# Varying a nanobody against an AsnC/Lrp ligand-binding domain protein

The target, a transcription regulator AsnC/Lrp ligand binding domain-containing protein: MASEAVTKVAWVLIEVDPGMEREVYQQLLELENITETHIVFGPKDIVVKIEFLSEREMTETLIGKMRMVSGIKDTTTMIALEV

The starting binder, a 126-residue nanobody: QVQLVESGGGLVQAGGSLRLSCAASGLTLSTTSLAWFRRAPGKEREFVAAINWSDGITYYADSVKGRFTISRDHAKNTVSLQMNSLRPEDTAVYYCAAFEVTGSFSSGIITGRWYWGQGTRVTVSA

The two are predicted to dock like this:
């Protein structure tokens, strides 16, 4: 069996409204394609890993689903370079 | 500077209708999704509806599907929320919101940022 699909990765840094870290965290756990979610120390509040096969799949997760999450202030998505 | 200005709120009896409007300025609308959120007394802000400015694809919370319609007007740079069959539980402050996306998949960095209006009050009386 070939590992024919090369899974691509993006990391999303999320800033949330004050006090909303756990609530946003719980909502993010429900989204498909998010394989890691961590509340973190530092200038951002949550980091997530998105695994995807296509630009459309990543965009649907980021644009279509994440924007419905109550409590998100902003996001920065960094698409992982394939090395 | 980004401005989102809501209008159309008011008092209405259950079963009635209202139309909210939001005028947007200072945004690159072609890369923006416009949305309505609401906050009922004693509750957290919740998503109501959204529309992608460029392609017009819409999204609705389950609680409002079939009763509310979001639409956009390219000529006026406005987004509207038509609210029909209103119920007392629809009572809330309704906020216009914009999710502006900058960057691109090809650039490797995509930034999304929420902007918020001041809100317009809707009261649905029994």
């Amino acid at each position: 069996m070939a590992s024919e699909a090369v899974t691509k990765v993006a990391w999303v840094l999320i800033e949330v409204d004050p006090g909303m870290e756990r609530e946003v965290y719980q909502q993010l756990l429900e989204l498909e394609n998010i394989t890691e979610t961590h509340i973190v120390f530092g200038p951002k509040d949550i980091v997530v890993k998105i695994e995807f096969l296509s630009e459309r799949e990543m965009t649907e997760t980021l644009i279509g689903k994440m924007r419905m999450v109550s409590g998100i202030k902003d996001t920065t998505t960094m698409i992982a370079l394939e090395v | 500077q980004v401005q989102l200005v809501e209008s159309g709120g008011g008092l209405v009896q259950a079963g009635g209708s209202l139309r909210l409007s939001c005028a947007a300025s200072g945004l690159t609308l072609s890369t923006t999704s416009l949305a309505w959120f609401r906050r009922a007394p004693g509750k957290e802000r919740e998503f109501v509806a959204a529309i992608n400015w460029s392609d017009g694809i819409t999204y609705y919370a389950d609680s409002v599907k079939g009763r509310f319609t979001i639409s956009r007007d390219h000529a006026k740079n406005t987004v509207s929320l038509q609210m029909n069959s209103l119920r007392p539980e629809d009572t809330a402050v309704y906020y216009c919101a914009a999710f502006e996306v900058t960057g691109s998949f090809s650039s490797g960095i995509i930034t999304g940022r929420w902007y918020w209006g001041q809100g317009t009050r809707v009261t649905v009386s029994a």

The site combines a helical surface, including target Met58, Arg67 and Met68, with a strand running from Lys73 to Ile79. The binder's CDR3 loop pairs with that strand backbone to backbone, while CDR1 and CDR2 meet target Arg67. Numbering is sequential along each chain and follows no antibody scheme.

All structures and binding outcomes here are computed, not measured. Each design modifies the best one so far, called the incumbent.

## N52H and V101I

Binder Asn52, in CDR2, hydrogen-bonds to target Arg67, while Val101 in CDR3 grazes target Ile63. With both replacements made, predicted binding is compromised. No reliable pose emerges, but histidine's ring may fit poorly where the smaller amide meets the arginine.

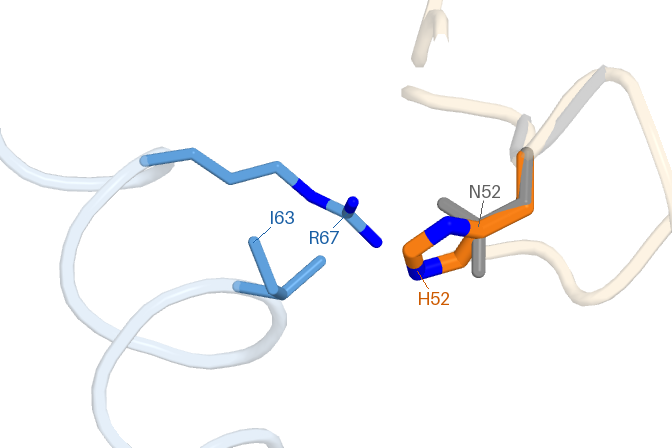
N52H overlaid on the incumbent's pose, with the old side chain gray, the new one orange, and target Ile63 and Arg67 blue. Dashes in these pictures mark polar contacts in a single prediction; the discussion ignores those that don't recur across predictions.

## N52W and I110R

Tryptophan replaces the asparagine that bonds to target Arg67. Arginine replaces CDR3's Ile110, which rests against target Leu62 and pairs with the Thr77 backbone. The predicted effect is to reduce binding relative to the incumbent. The pose is uncertain, and either bulk at 52 or charge beside a leucine could be responsible.

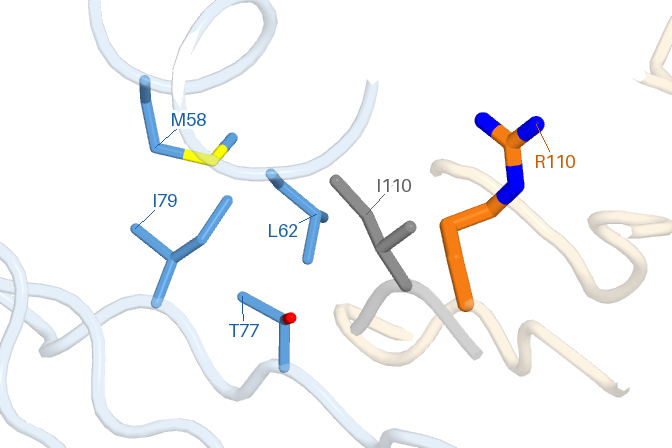
I110R overlaid on the incumbent's pose, near target Leu62 and Thr77.

## S33R and R113A

Ser33 in CDR1 hydrogen-bonds to target Arg67, and Arg113 in CDR3 lies against target Asp74. This variant is predicted to engage the target less strongly than the incumbent. Its contacts are unresolved, though an arginine at 33 could crowd and repel target Arg67.

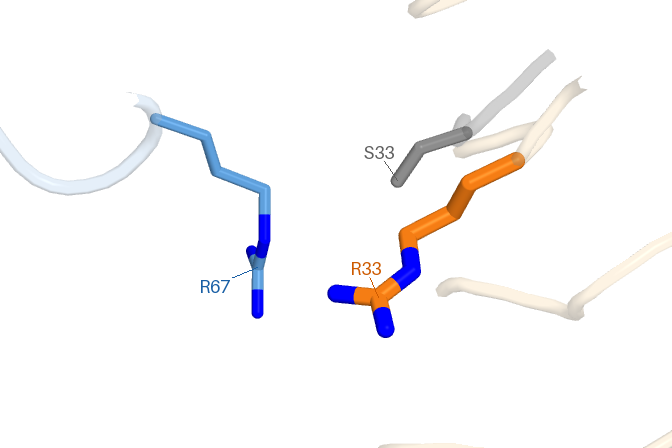
S33R beside target Arg67.

## Y59S and F105I

Tyr59 in CDR2 leans on target Arg67 and Met68. Phe105 in CDR3 nestles among target Phe52, Glu55, Met58 and Ile79. The binder with both replacements is predicted to underperform the incumbent. It has no dependable pose, but removing two aromatic rings plausibly sacrifices packing.

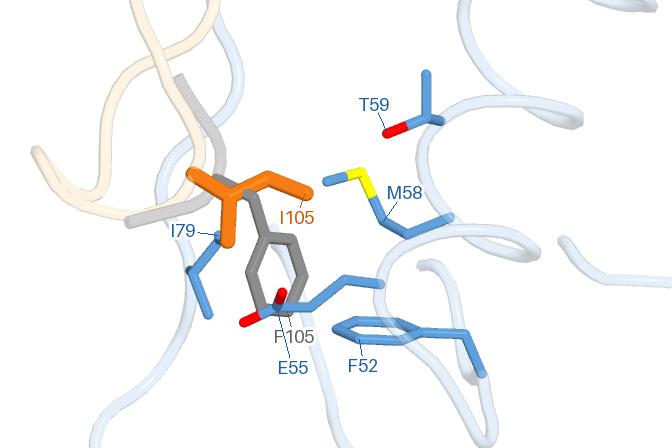
F105I among target Phe52, Glu55, Met58 and Ile79.

## N52D and F105T

Binder Asn52, a partner of target Arg67, becomes acidic, and binder Phe105 gives up its ring beside target Phe52. The prediction is that this binder may well bind far less avidly. Without a trustworthy pose the cause stays open, although threonine seems small and polar for the mostly hydrophobic patch it inherits.

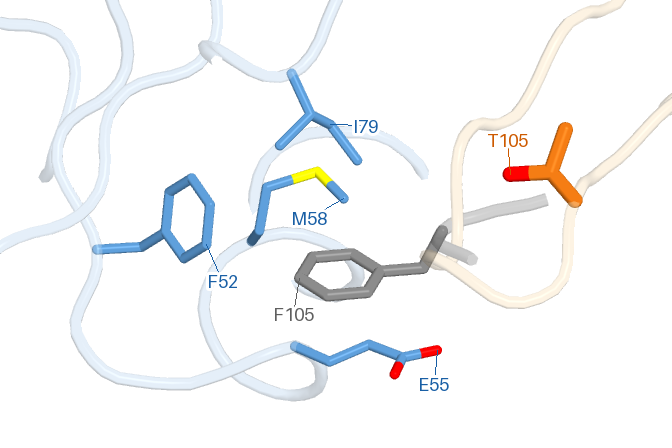
F105T overlaid on the incumbent's pose, near target Phe52, Met58 and Ile79.

## S33D and F105R

Charges replace binder Ser33, which bonds to target Arg67, and binder Phe105, which covers the patch around target Met58. If both are introduced, binding is expected to suffer. No clear pose results. Opposite charges are available on target Arg67 and Glu55, but apparently cannot make up for the original fit.

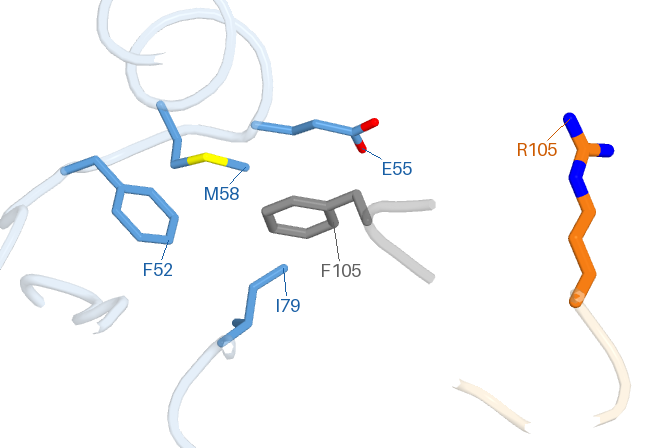
F105R overlaid on the incumbent's pose, near target Phe52, Glu55 and Met58.

## I109Y and W114R

In CDR3, Ile109 only brushes target Thr76 and Thr77. Binder Trp114 lies against target Arg67, Ile72 and Lys73, pairing with the last through its backbone. What this variant does to predicted binding is improve it, and it becomes the incumbent.

Binder Tyr109 packs against target Thr76 and Met78. Binder Arg114 keeps the Lys73 contacts and hydrogen-bonds to the target backbone at Arg67, Val69 and Ile72. Binder Phe37 also gains contact with target Met68 and Ser70, and binder Phe99 with target Thr75. Arginine's several donors probably suit this cluster of backbone carbonyls, though the tyrosine may share the credit.

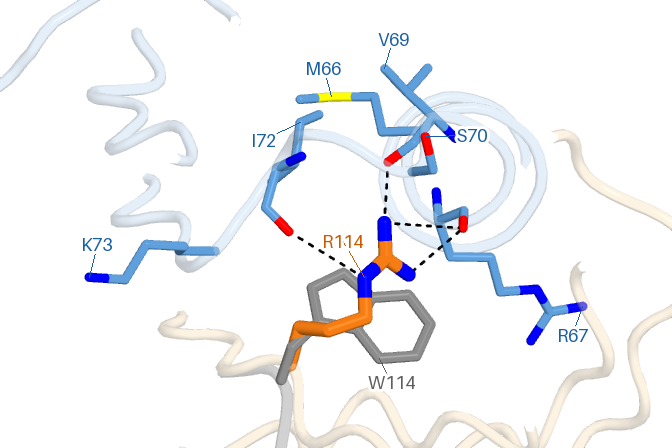
W114R with target Arg67, Val69, Ile72 and Lys73.

## F105I and R114W

Isoleucine replaces binder Phe105 on the hydrophobic patch, and binder Arg114, bonded to the target backbone, reverts to tryptophan. The variant is computed to engage the target far less strongly than the incumbent. Its placement is uncertain, but it probably weakens two separate anchors at once.

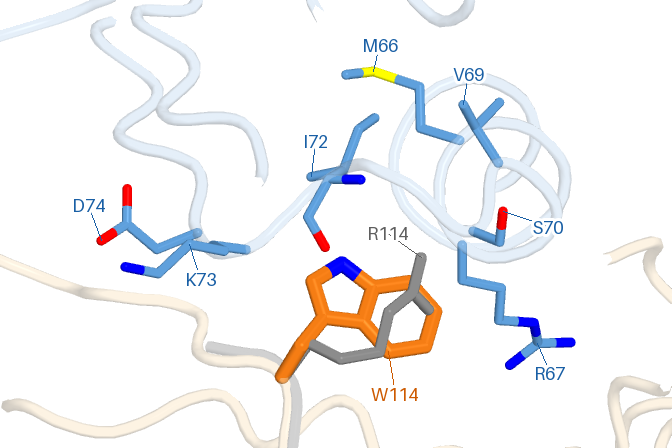
R114W overlaid on the incumbent's pose, near target Arg67, Val69 and Ile72.

## T102D and R114W

Thr102 in CDR3 has no steady target contact, whereas binder Arg114 bonds to the target backbone. The binder with these replacements is expected to underperform the incumbent.

Binder Asp102 likewise finds no steady partner. Trp114 resumes its earlier packing without arginine's side-chain hydrogen bonds, and binder Phe99 loses touch with target Arg67 and Thr75. This points to position 114, although the added negative charge could also matter.

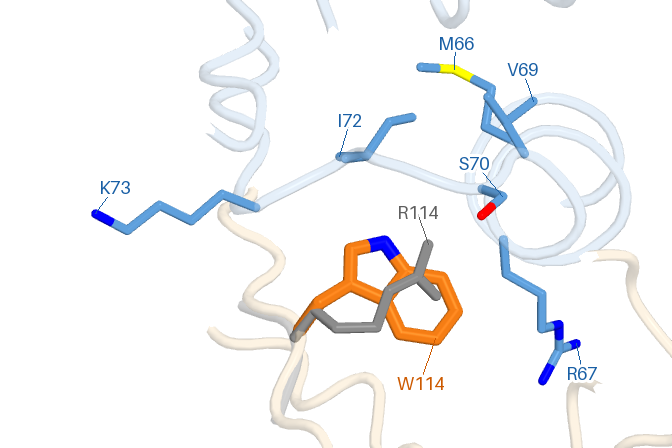
R114W beside target Arg67, Val69, Ile72 and Lys73.

## N52D and G112L

Binder Asn52 hydrogen-bonds to target Arg67, and Gly112 in CDR3 pairs with the backbone of target Thr75. With these replacements, the modelled binder may well bind more avidly, and both are carried forward.

Binder Asp52 forms a salt bridge with target Arg67, while Leu112 keeps the backbone pairing and reaches target Ile63. Binder Arg114 trades its bonds to target Arg67 and Val69 for one to the Ser70 backbone and a salt bridge with Asp17. Either replacement could drive the gain, which suggests that F105T was the liability when paired with N52D.

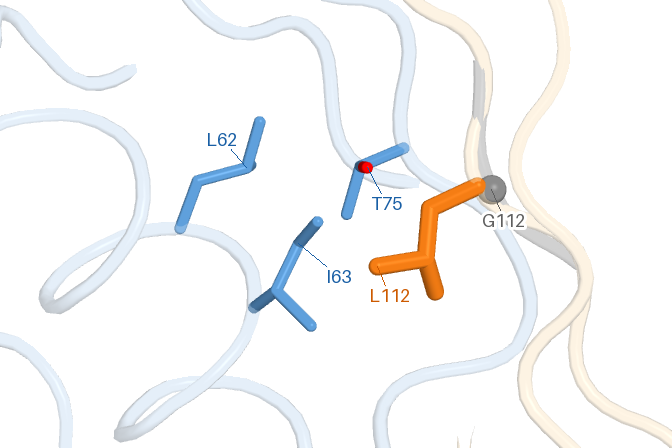
G112L with target Leu62, Ile63 and Thr75.

## Y59K and F105W

Binder Tyr59 rests on target Arg67 and Met68, and binder Phe105 occupies the hydrophobic patch. If both are replaced, predicted binding is severely compromised.

Binder Lys59 touches target Gly64 instead of the tyrosine's partners. Trp105 retains phenylalanine's neighbours, but binder Ile110 loses target Leu62. Lost tyrosine packing and positive charge near target Arg67 are plausible causes, and the larger ring may also shift CDR3.

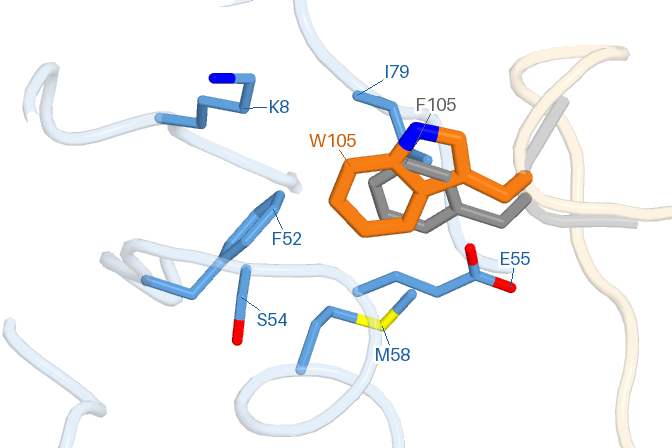
F105W among target Phe52, Glu55, Met58 and Ile79.

## F105K and T111Y

Lysine replaces binder Phe105 against target Met58 and Ile79, and tyrosine replaces CDR3's Thr111, which skims target Thr75 and Thr76. The computed effect is to reduce binding sharply. No pose is convincing, but a charged, flexible chain is probably a poor substitute for the ring.

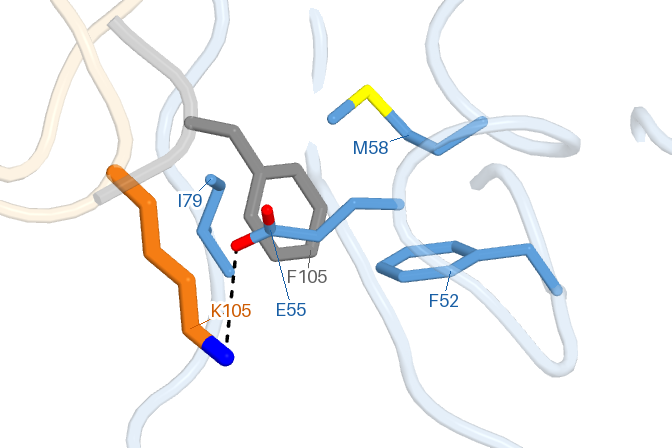
F105K among target Phe52, Glu55, Met58 and Ile79.

## V101I and I110P

In the incumbent, binder Val101 contacts target Ile63, while binder Ile110 touches target Leu62 and pairs with Thr77. The variant is predicted to engage the target far less strongly. Its geometry is unresolved, but proline lacks a backbone NH and could disrupt the strand pairing.

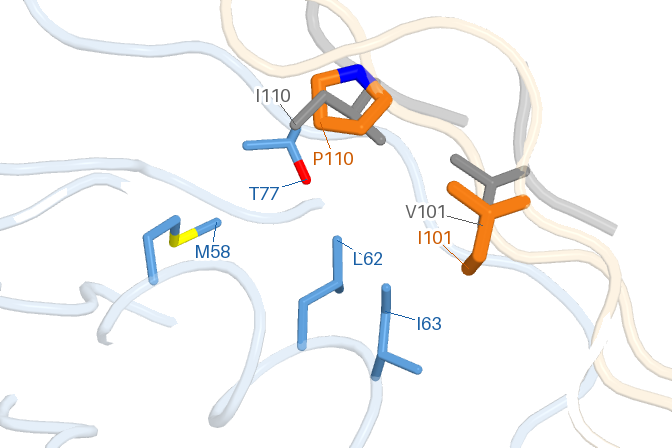
I110P and V101I with target Leu62, Ile63 and Thr77.

## F99H and F105T

Two CDR3 rings change: Phe99, against target Arg67, and Phe105, on the hydrophobic patch. This binder is predicted to fall far short of the incumbent.

Binder His99 still touches target Arg67. Binder Thr105 hydrogen-bonds to target Glu55 and touches Ile79, but loses Phe52 and Met58. Elsewhere, binder Arg113 gains a salt bridge to target Asp74 as Arg114 loses its own to target Asp17. The new polar contacts apparently cannot repay the lost packing.

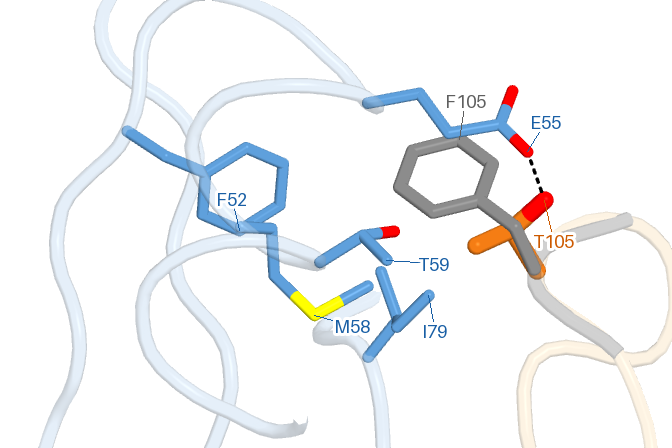
F105T among target Phe52, Glu55, Met58 and Ile79.

## F105T and R114W

Binder Phe105 covers the hydrophobic patch, while binder Arg114 bridges to target Asp17 and bonds to the Ser70 and Ile72 backbone. With both replaced, the binder is expected to bind far less avidly. No reliable pose is available, but losing both anchors is again the likely explanation.

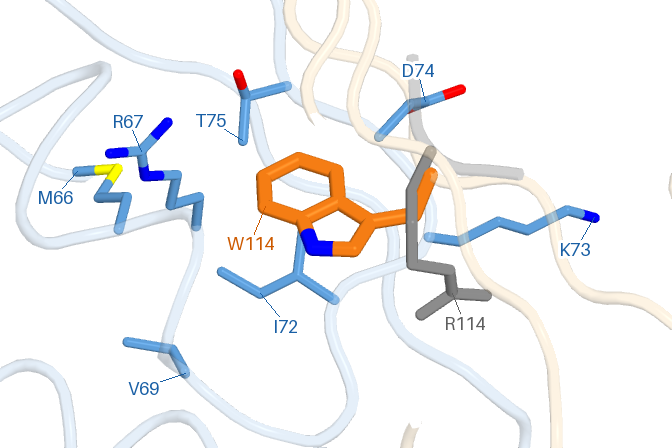
R114W near target Arg67, Ile72 and Lys73.

## F99W and L112G

Binder Phe99 lies against target Arg67, and binder Leu112 touches target Ile63 while pairing with Thr75. If both replacements are made, predicted binding improves, so this design becomes the incumbent.

Binder Trp99 spans target Arg67, Ile72, Asp74 and Thr75, and Gly112 preserves the binder's backbone pairing. Binder Tyr59 gains a hydrogen bond to target Arg67. Binder Arg114 returns to the backbone of target Arg67 and Val69, releasing Asp17 and Ser70. The broader ring probably fills space that phenylalanine leaves open, and the leucine appears dispensable here.

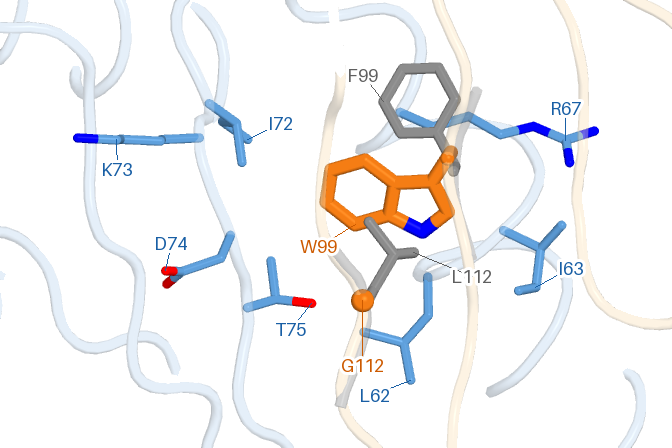
F99W and L112G with target Ile63, Arg67, Ile72, Asp74 and Thr75.

## W99F and I110E

Binder Trp99 reaches from target Arg67 to the strand, and binder Ile110 pairs with target Thr77. What these replacements do to predicted binding is reduce it, so neither is kept.

Binder Phe99 touches only target Arg67 and Thr75, and binder Tyr59 loses its hydrogen bond. Glu110 maintains the binder's strand pairing. The smaller ring is a likely cause, though glutamate may contribute.

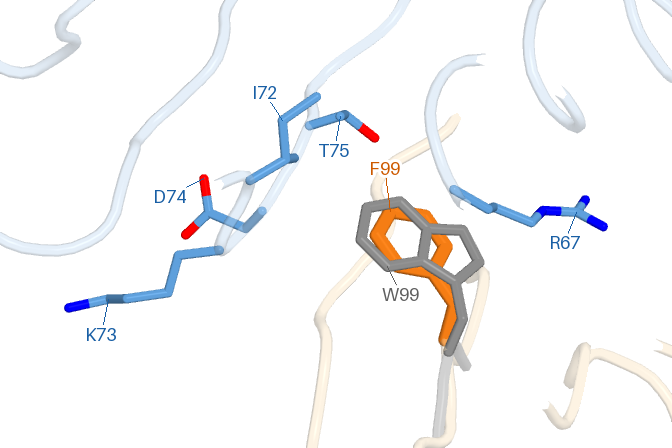
W99F with target Arg67, Ile72, Asp74 and Thr75.

## N52D, F99W, I109Y and W114R together

The best design carries these four replacements and is predicted to bind far better than the start.

Its sequence: QVQLVESGGGLVQAGGSLRLSCAASGLTLSTTSLAWFRRAPGKEREFVAAIDWSDGITYYADSVKGRFTISRDHAKNTVSLQMNSLRPEDTAVYYCAAWEVTGSFSSGYITGRRYWGQGTRVTVSA

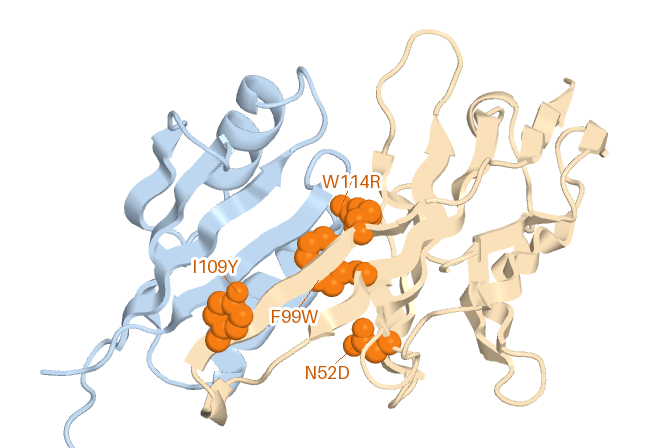
The final complex, with the target pale blue, the binder pale orange and side chains that differ from the start as orange spheres.

## What this target wants

The predictions favor a binder that surrounds target Arg67 with a small serine at 33, an aspartate at 52, a tyrosine at 59 and a broad tryptophan at 99. They also favor a CDR3 whose backbone at 108, 110, 112 and 114 pairs with the target strand, with binder Tyr109 lying over target Thr76 and Met78.

At one end of that strand, binder Phe105 covers target Phe52, Met58 and Ile79. At the other, binder Arg114 donates hydrogen bonds to the target backbone. The framework adds Phe37 and Phe47 against target Met68, and Arg45 opposite target Asp17.

Because replacements come in pairs, individual preferences remain inferences. Still, every design that replaces Phe105 is predicted to bind worse. The predictions also discourage proline or charge at 110, large rings at 52, charge at 33, and giving up Tyr59 or Arg114.